A nanobody interface on an actinomycete carrier domain

The surface that the nanobody covers on its target, a carrier domain-containing protein from Actinomycetes, is mostly helical. It combines a hydrophobic patch of leucine, valine and methionine with small hydroxyl side chains and several positive charges. All structures and outcomes below are computed by a structure prediction model, and real binding may differ.

The target sequence is: MENTELAERLRAVFTDVMGTPPVNGLKTMPEDTENWDSLAQVRLFTAVERDFGLVLPKQLMLIGPDLGAFATAMDSAQ

The starting nanobody is: EVQLVESGGGLVQPGGSLRLSCTASGMITDILMMGWYRQAPGNQRELAATIILEYHPKYADSVKGRFTISRDKNTVYLQMNSLKPEDTAVYYCHLVFLDEYGDLREYWGQGTQVTVSS

Co-folded model of the target and the binder:
């Protein structure tokens, strides 16, 4: 992600959904995060769409590979 | 008002099969997940199988190759083959959808007991 402001907002949304902040920035993976299961992925997807007013590719509802996938899709959707 | 009607649980011998079904009714607009979680005594509730959107099944590693999930509109089915005593649990139908206001809604069935014992 090239936009630092966008990354900071995404971190906040992630923390709200998962209950913990991302431990490795945009390289944070589901295996790094205790509560990042399939339901949490769906919650994260919907929270990002709602909070940013964006329409994201639905395949982001499928878990993986890392938080950076969201950042990339968000940059493309603006 | 959303309701989940579950059926298909029961007692079966090891190696046997059961088929669970769950039908969702009410004001349901945009289903995101529909499937089954299970909880054995003394354990946390865990995913058994779910369909994400319409086409993407997800299974716990412990059931892969033995369980098959399928969905027909608002009804989800779990075919459970080659059942083991470790599959003994209460199986809860699980539904996640976006309502007409765009809010994420989550519902759980009352649960159905599956017991695998000789």
């Amino acid at each position: 992600m090239e936009n630092t402001e966008l990354a900071e907002r995404l971190r906040a949304v992630f923390t709200d959904v998962m209950g913990t902040p991302p431990v490795n920035g945009l390289k944070t993976m589901p295996e790094d995060t205790e509560n990042w299961d399939s339901l949490a992925q769906v919650r994260l997807f919907t929270a990002v769409e709602r909070d940013f007013g964006l329409v994201l590719p639905k395949q982001l509802m499928l878990i993986g590979p890392d938080l950076g996938a969201f950042a990339t899709a968000m940059d493309s959707a603006q | 008002e959303v309701q989940l009607v579950e059926s298909g649980g029961g007692l079966v011998q090891p190696g046997g099969s059961l088929r669970l079904s769950c039908t969702a009714s009410g004001m349901i607009t945009d289903i995101l997940m529909m499937g089954w979680y299970r909880q054995a005594p003394g354990n946390q509730r865990e995913l058994a199988a779910t369909i994400i959107l319409e086409y993407h099944p997800k299974y716990a590693d412990s059931v892969k190759g033995r369980f098959t999930i399928s969905r027909d509109k608002n009804t989800v089915y779990l075919q459970m083959n080659s059942l083991k005593p470790e599959d003994t649990a209460v199986y809860y139908c699980h539904l996640v959808f976006l309502d007409e206001y765009g809010d994420l809604r989550e519902y759980w069935g009352q649960g159905t007991q599956v017991t695998v014992s000789s």

Residues are numbered sequentially along each chain, without an antibody numbering scheme. Initially, the binder's Leu32 and Met33 in CDR1 together cover target Ser38, Leu39, Val42 and Met61. In CDR2, Ile52 and His56 meet target Leu62, and Leu53 meets target Lys58 and Met61. CDR3 places His94 on target Leu39 and Leu104 on Arg43 and Thr46, while Asp103 and Glu106 form salt bridges with target Arg50 and Arg43, respectively. Each trial mutates the binder and is compared with the baseline, the best design so far.

Trial 1, Asp30Glu/Ile52Val, is predicted to improve binding and becomes the baseline. Asp30 only grazes target Lys58, whereas glutamate, one methylene longer, forms a salt bridge with it. Val52 keeps the contact with target Leu62 and adds Val42. Elsewhere, binder Val96 and Glu106 settle against target Leu39, and Leu53 leaves target Lys58. Better charge pairing and closer packing could both contribute.

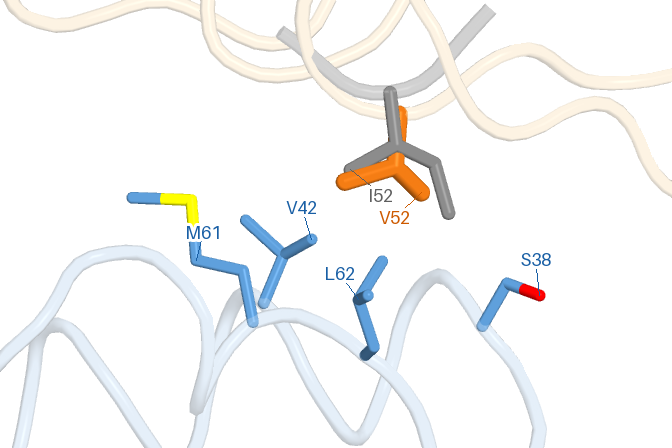
Ile52Val beside target Ser38, Val42, Met61 and Leu62, with the old side chain gray, the new one orange and target residues blue. Here and below, any dashes link polar atoms that lie close in one sampled model; only those that persist from model to model count as bonds in the text.

In trial 2, Leu53Glu/Val96Phe gives a far poorer predicted binder, which the model cannot place reliably. Leu53 in the baseline rests on target Met61, and Val96 in CDR3 on Leu39. A charge beside methionine or a bulky ring in place of valine might disturb this nonpolar fit.

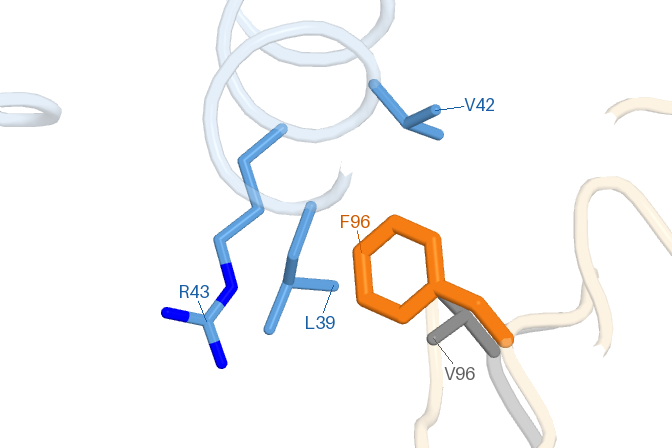
Val96Phe with target Leu39, Val42 and Arg43.

Glu30Met/Leu98Asp, in trial 3, is predicted to impair binding severely, and the docking becomes uncertain. Methionine cannot maintain the salt bridge to target Lys58, and aspartate adds a charge where CDR3's Leu98 only brushes target Thr46. Either change may be responsible.

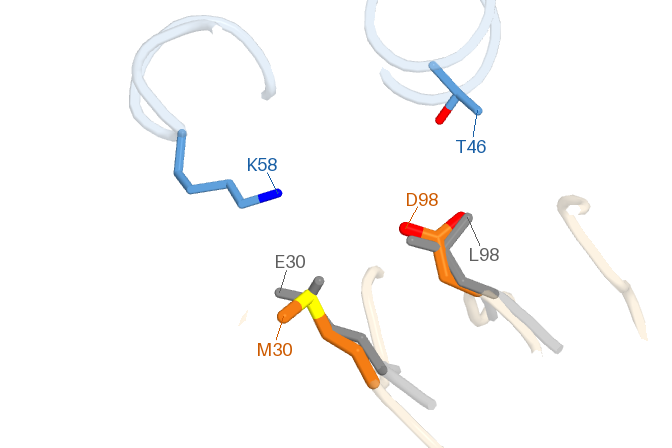
Leu98Asp and Glu30Met with target Thr46 and Lys58.

Trial 4 introduces Leu32Asn/Leu98Phe and is much inferior by the score. Asn32 still lies against target Val42 and Met61, and Phe98 makes fuller contact with Thr46 than leucine does. The contacts alone do not explain the loss, although burying a polar amide against hydrophobic residues may be costly.

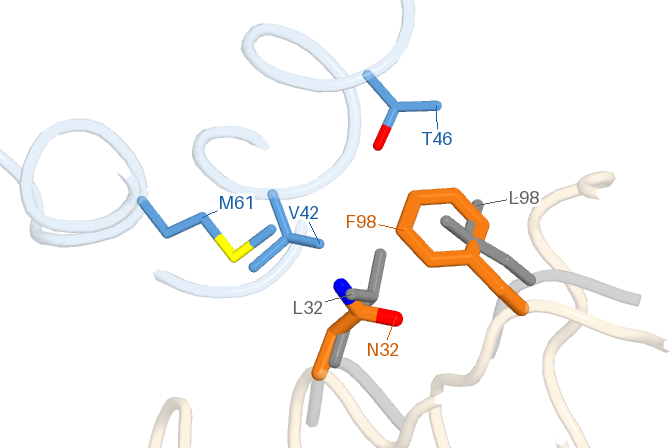
Leu32Asn and Leu98Phe with target Val42, Thr46 and Met61.

With Asp103Tyr/Leu104His, trial 5 yields a better predicted binder, and both mutations are kept. Tyr103 exchanges the salt bridge to target Arg50 for packing against it. Leu104 lies on target Val42 and Thr46, whereas His104 lies on Arg43 and Thr46 and hydrogen bonds to the threonine. Binder Val96 and Glu106 loosen from target Leu39. Flat rings often pack well against arginine, which, together with the hydrogen bond, may outweigh the lost contacts.

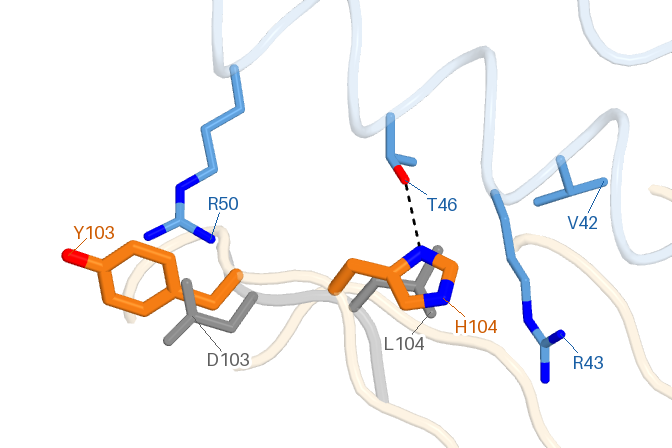
Leu104His and Asp103Tyr with target Val42, Arg43, Thr46 and Arg50.

Trial 6 combines Leu53Tyr/His94Tyr/Val96Phe/Leu98Asn and is a much poorer predicted binder, with no dependable binding mode. Larger rings replace Leu53, on target Met61, and His94 and Val96, on or near Leu39, while position 98 turns polar beside Thr46. Crowding is plausible, and Phe96 is shared with trial 2, but no single cause is isolated.

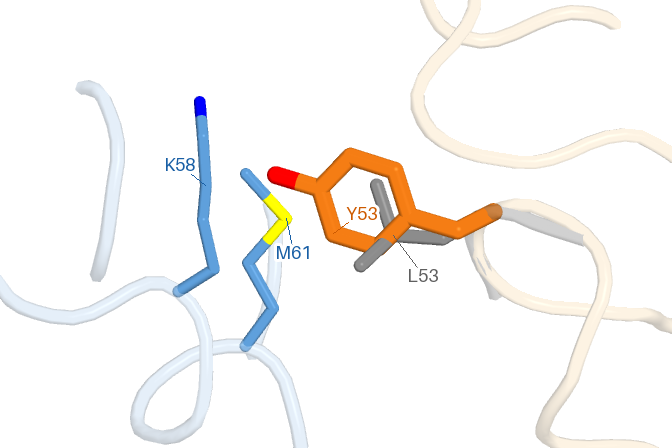
Leu53Tyr, overlaid on the baseline pose, with target Lys58 and Met61.

In trial 7, Leu32Glu/Leu53Gly/Lys58Ile/His94Arg is predicted to impair binding greatly, leaving the orientation unresolved. Charges replace the residues facing target Val42 and Met61 (Leu32) and Leu39 (His94), and glycine removes another side chain from Met61. The binder's own Lys58, in CDR2, only skims target Ser38 and Ile63, so the changes over the hydrophobic patch seem the likelier cause.

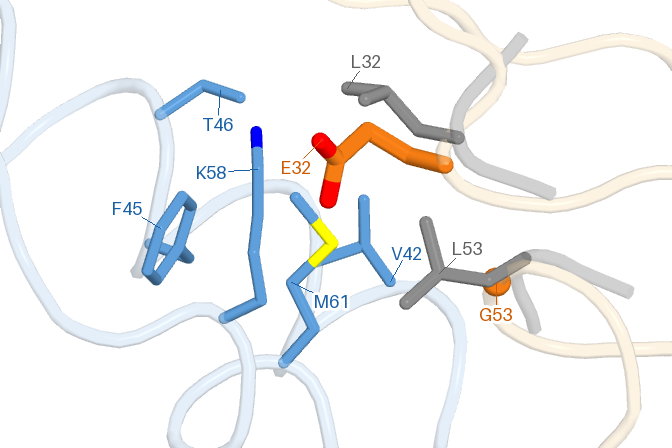
Leu32Glu and Leu53Gly, overlaid on the baseline pose, with target Val42, Phe45, Thr46, Lys58 and Met61.

Leu32Tyr/Thr50Val/Val52Pro/Val96Asp makes trial 8 far inferior by the score, and no reliable complex emerges. Leu32 and Val52 share target Val42 and Met61 in the baseline, with Val52 also on Leu62. Tyrosine may crowd this site and proline may distort CDR2. The variant also removes a hydroxyl near target Ser38 and puts a charge near Leu39.

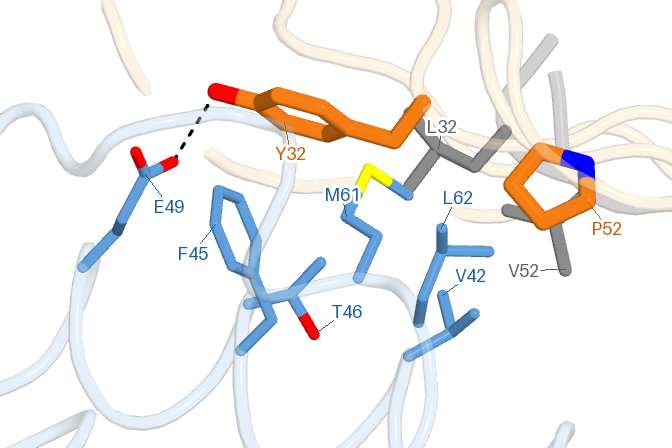
Leu32Tyr and Val52Pro with target Val42, Phe45, Thr46, Glu49, Met61 and Leu62.

Trial 9, Met33Trp/Lys58Met, produces a far poorer predicted binder. Trp33 covers target Ser38, Leu39 and Val42 as methionine does, Met58 reaches Ser38, and the binder's framework Tyr37 meets Leu39. However, binder Leu32 and Val52 both lose target Val42, and His104 loses Arg43. The rigid indole may hold its neighbours away from the helix.

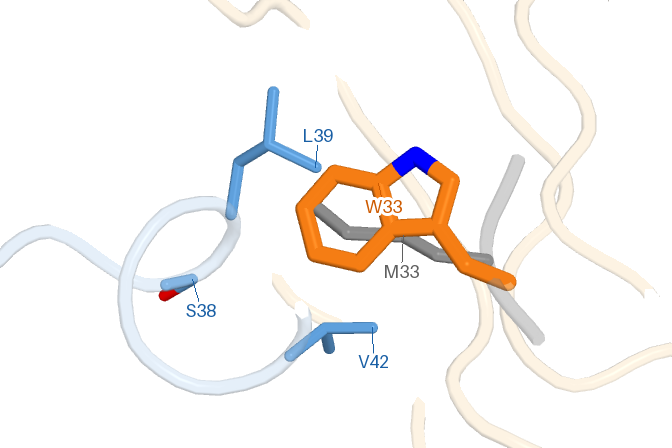
Met33Trp with target Ser38, Leu39 and Val42.

For Leu32Ala/Lys58Leu, in trial 10, the prediction is of severely impaired binding and an uncertain placement. Alanine is probably too short to span target Val42 and Met61 as Leu32 does. A contribution from the leucine introduced near target Ser38 cannot be excluded.

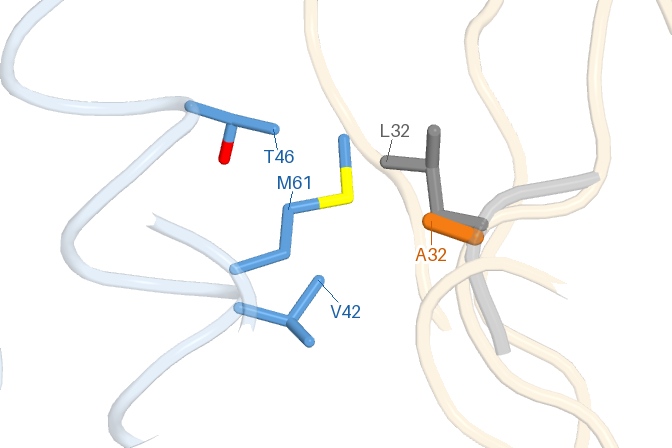
Leu32Ala, overlaid on the baseline pose, with target Val42, Thr46 and Met61.

Trial 11, Lys58Asn/Phe97Tyr/Gly102Glu/Arg105Gln, is superior by the score and becomes the baseline. Asn58 sits against target Ser38, which lysine scarcely reaches, and binder Thr50 gains a hydrogen bond to the same serine. The three CDR3 positions make no lasting target contact before or after. The gain may come from the fit around Ser38, from loop shape, or from a more negative binder facing a basic surface.

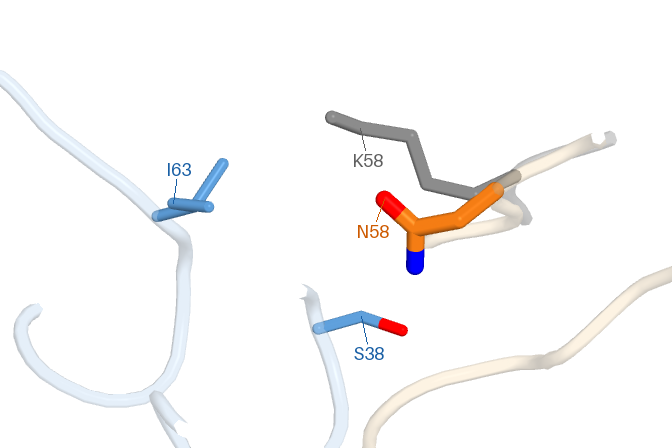
Lys58Asn with target Ser38 and Ile63.

In trial 12, Leu32Ile/Glu106Gln is a much poorer predicted binder, and its docking is unreliable. Both mutations look conservative, yet glutamine removes the charge that pairs with target Arg43, and isoleucine branches nearer the backbone, altering the shape offered to Val42 and Met61.

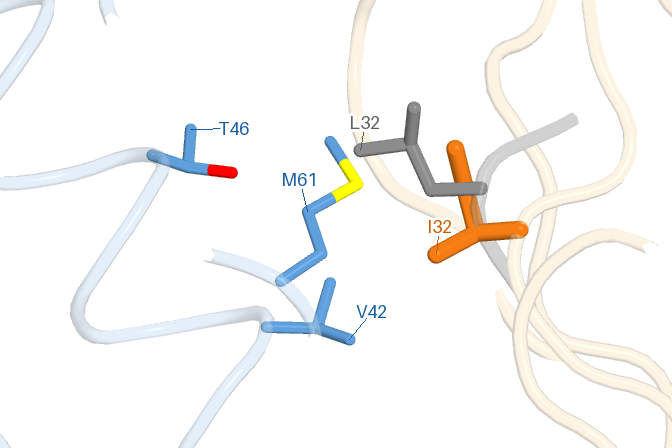
Leu32Ile with target Val42, Thr46 and Met61.

Thr50Tyr/His56Val, in trial 13, is predicted to impair binding sharply, with no settled pose. In the baseline, Thr50 hydrogen bonds to target Ser38 and His56 lies on Leu62. Tyrosine may be too large for the first site, and valine too short for the second.

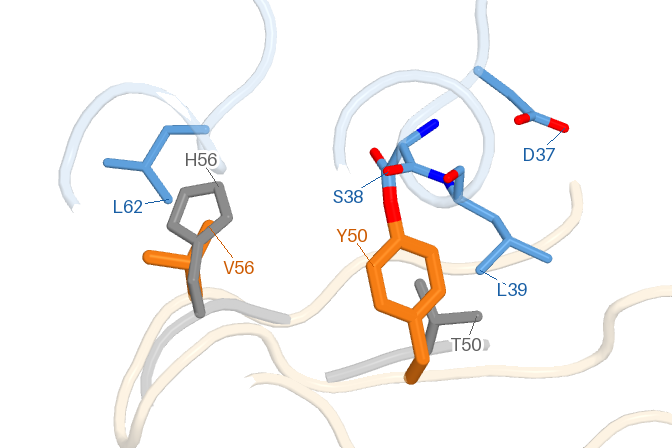
Thr50Tyr and His56Val with target Asp37, Ser38, Leu39 and Leu62.

Trial 14 makes Thr50Ser/Leu53Gln/Leu98Phe/Tyr103Phe, which leaves predicted binding about unchanged and is not carried forward. Ser50 loses the hydrogen bond to target Ser38, Gln53 stays on Met61, Phe98 packs against Thr46, and Phe103 stays on Arg50. Unless gains and losses cancel, the tyrosine hydroxyl is dispensable and position 53 accepts a neutral polar residue. The tolerance of Phe98 also points to Asn32 as the likelier problem in trial 4.

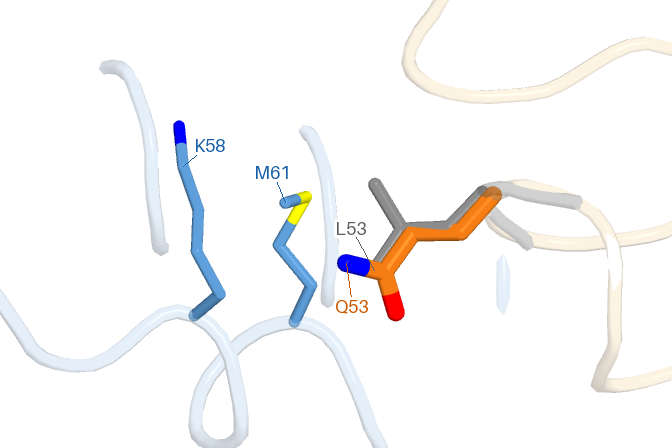
Leu53Gln with target Lys58 and Met61.

Trial 15, Glu30Ser/Glu106Leu, is greatly inferior by the score, and the model finds no convincing complex. The mutations remove the acidic partners of target Lys58 and Arg43. Together with trials 3 and 12, this suggests that these salt bridges help to orient the binder, although neither is tested alone.

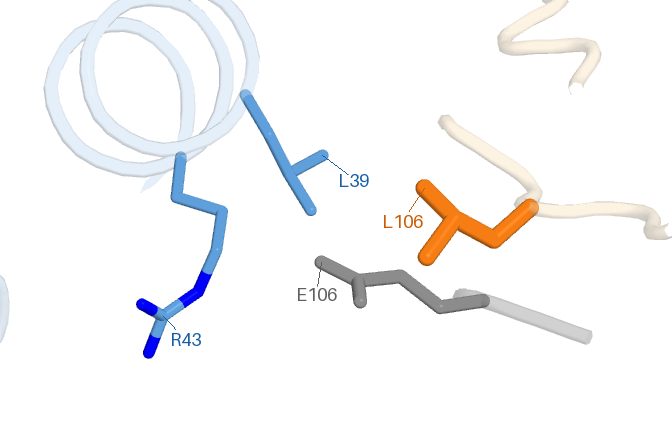
Glu106Leu with target Leu39 and Arg43.

In trial 16, Thr50Leu/Tyr103Met gives a far poorer predicted binder. Leu50 touches target Ser38 but cannot hydrogen bond to it, and Met103 fails to hold Arg50. Binder Leu32, Met33 and His104 lose target Val42, Ser38 and Arg43, respectively. Asn58 and His104 gain hydrogen bonds to target Ser38 and Glu49, and Val96 reaches Val42, but these apparently do not compensate.

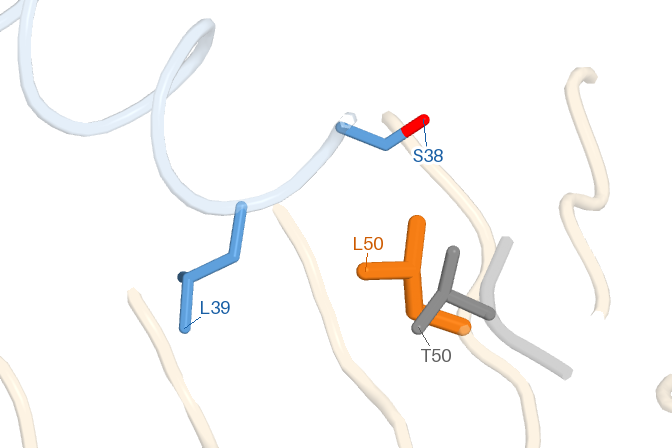
Thr50Leu with target Ser38 and Leu39.

Trial 17, Tyr103Asp/His104Leu, reverses trial 5 and is predicted to impair binding. The salt bridge to target Arg50 returns, but Leu104 keeps only its packing on Thr46, losing the hydrogen bond and Arg43. Binder Met33 leaves target Val42 and Val96 regains Leu39, while at target Ser38 a hydrogen bond from Asn58 replaces its packing and the bond from Thr50. The tyrosine and histidine pair is thus favored in both backgrounds.

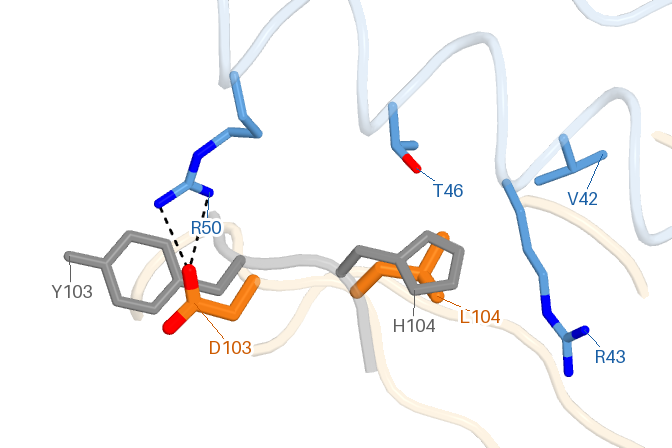
His104Leu and Tyr103Asp with target Val42, Arg43, Thr46 and Arg50.

Leu32Phe/Val96Arg, in trial 18, is far inferior by the score and cannot be docked with confidence. Phenylalanine may overfill the leucine's place on target Val42 and Met61. Arginine brings bulk and positive charge to a position that only brushes target Leu39 and Val42, close to Arg43.

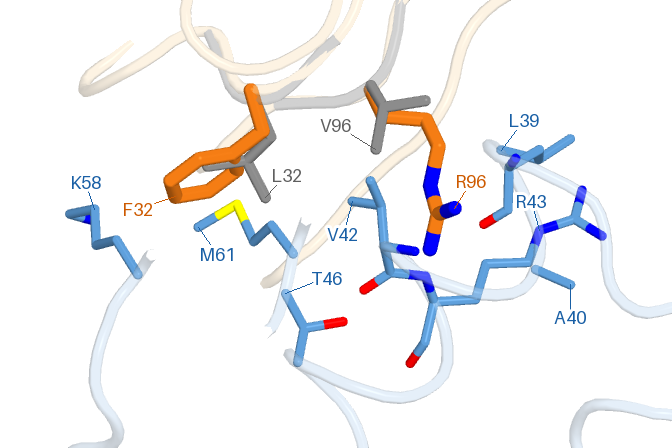
Leu32Phe and Val96Arg, overlaid on the baseline pose, with target Leu39, Ala40, Val42, Arg43, Thr46, Lys58 and Met61.

The best design is that of trial 11, which also carries the mutations of trials 1 and 5. It is a far better predicted binder than the starting nanobody, and its interface is modelled with confidence.

Its sequence is: EVQLVESGGGLVQPGGSLRLSCTASGMITEILMMGWYRQAPGNQRELAATIVLEYHPNYADSVKGRFTISRDKNTVYLQMNSLKPEDTAVYYCHLVYLDEYEYHQEYWGQGTQVTVSS

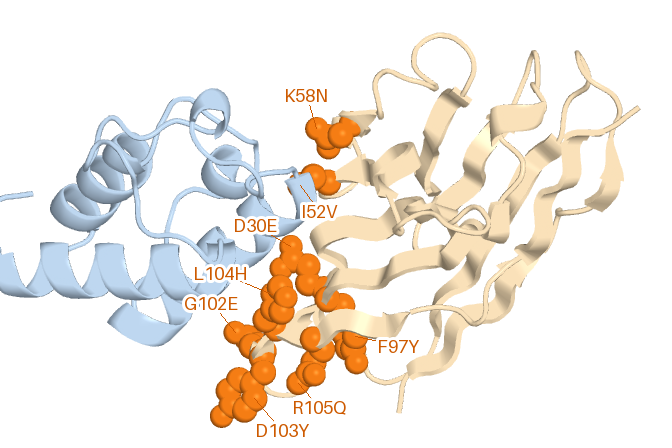
The final complex, with the target pale blue, the binder pale orange and side chains that differ from the start as orange spheres.

The predictions favor a binder that covers target Leu39, Val42, Met61 and Leu62 with medium-sized nonpolar side chains, here Leu32, Met33 and Val52, flanked by Leu53, His56 and His94. Around this core they favor Glu30 and Glu106 opposite target Lys58 and Arg43, an aromatic ring at 103 against Arg50, and His104 hydrogen bonded to Thr46. Near target Ser38, small polar residues such as Thr50 and Asn58 are preferred. Because mutations are always tested in combination, individual roles remain inferences. With that caution, the predictions argue against replacing Leu32, placing bulk or charge at 96, enlarging positions 33 or 50, and removing the charge of Glu30 or Glu106.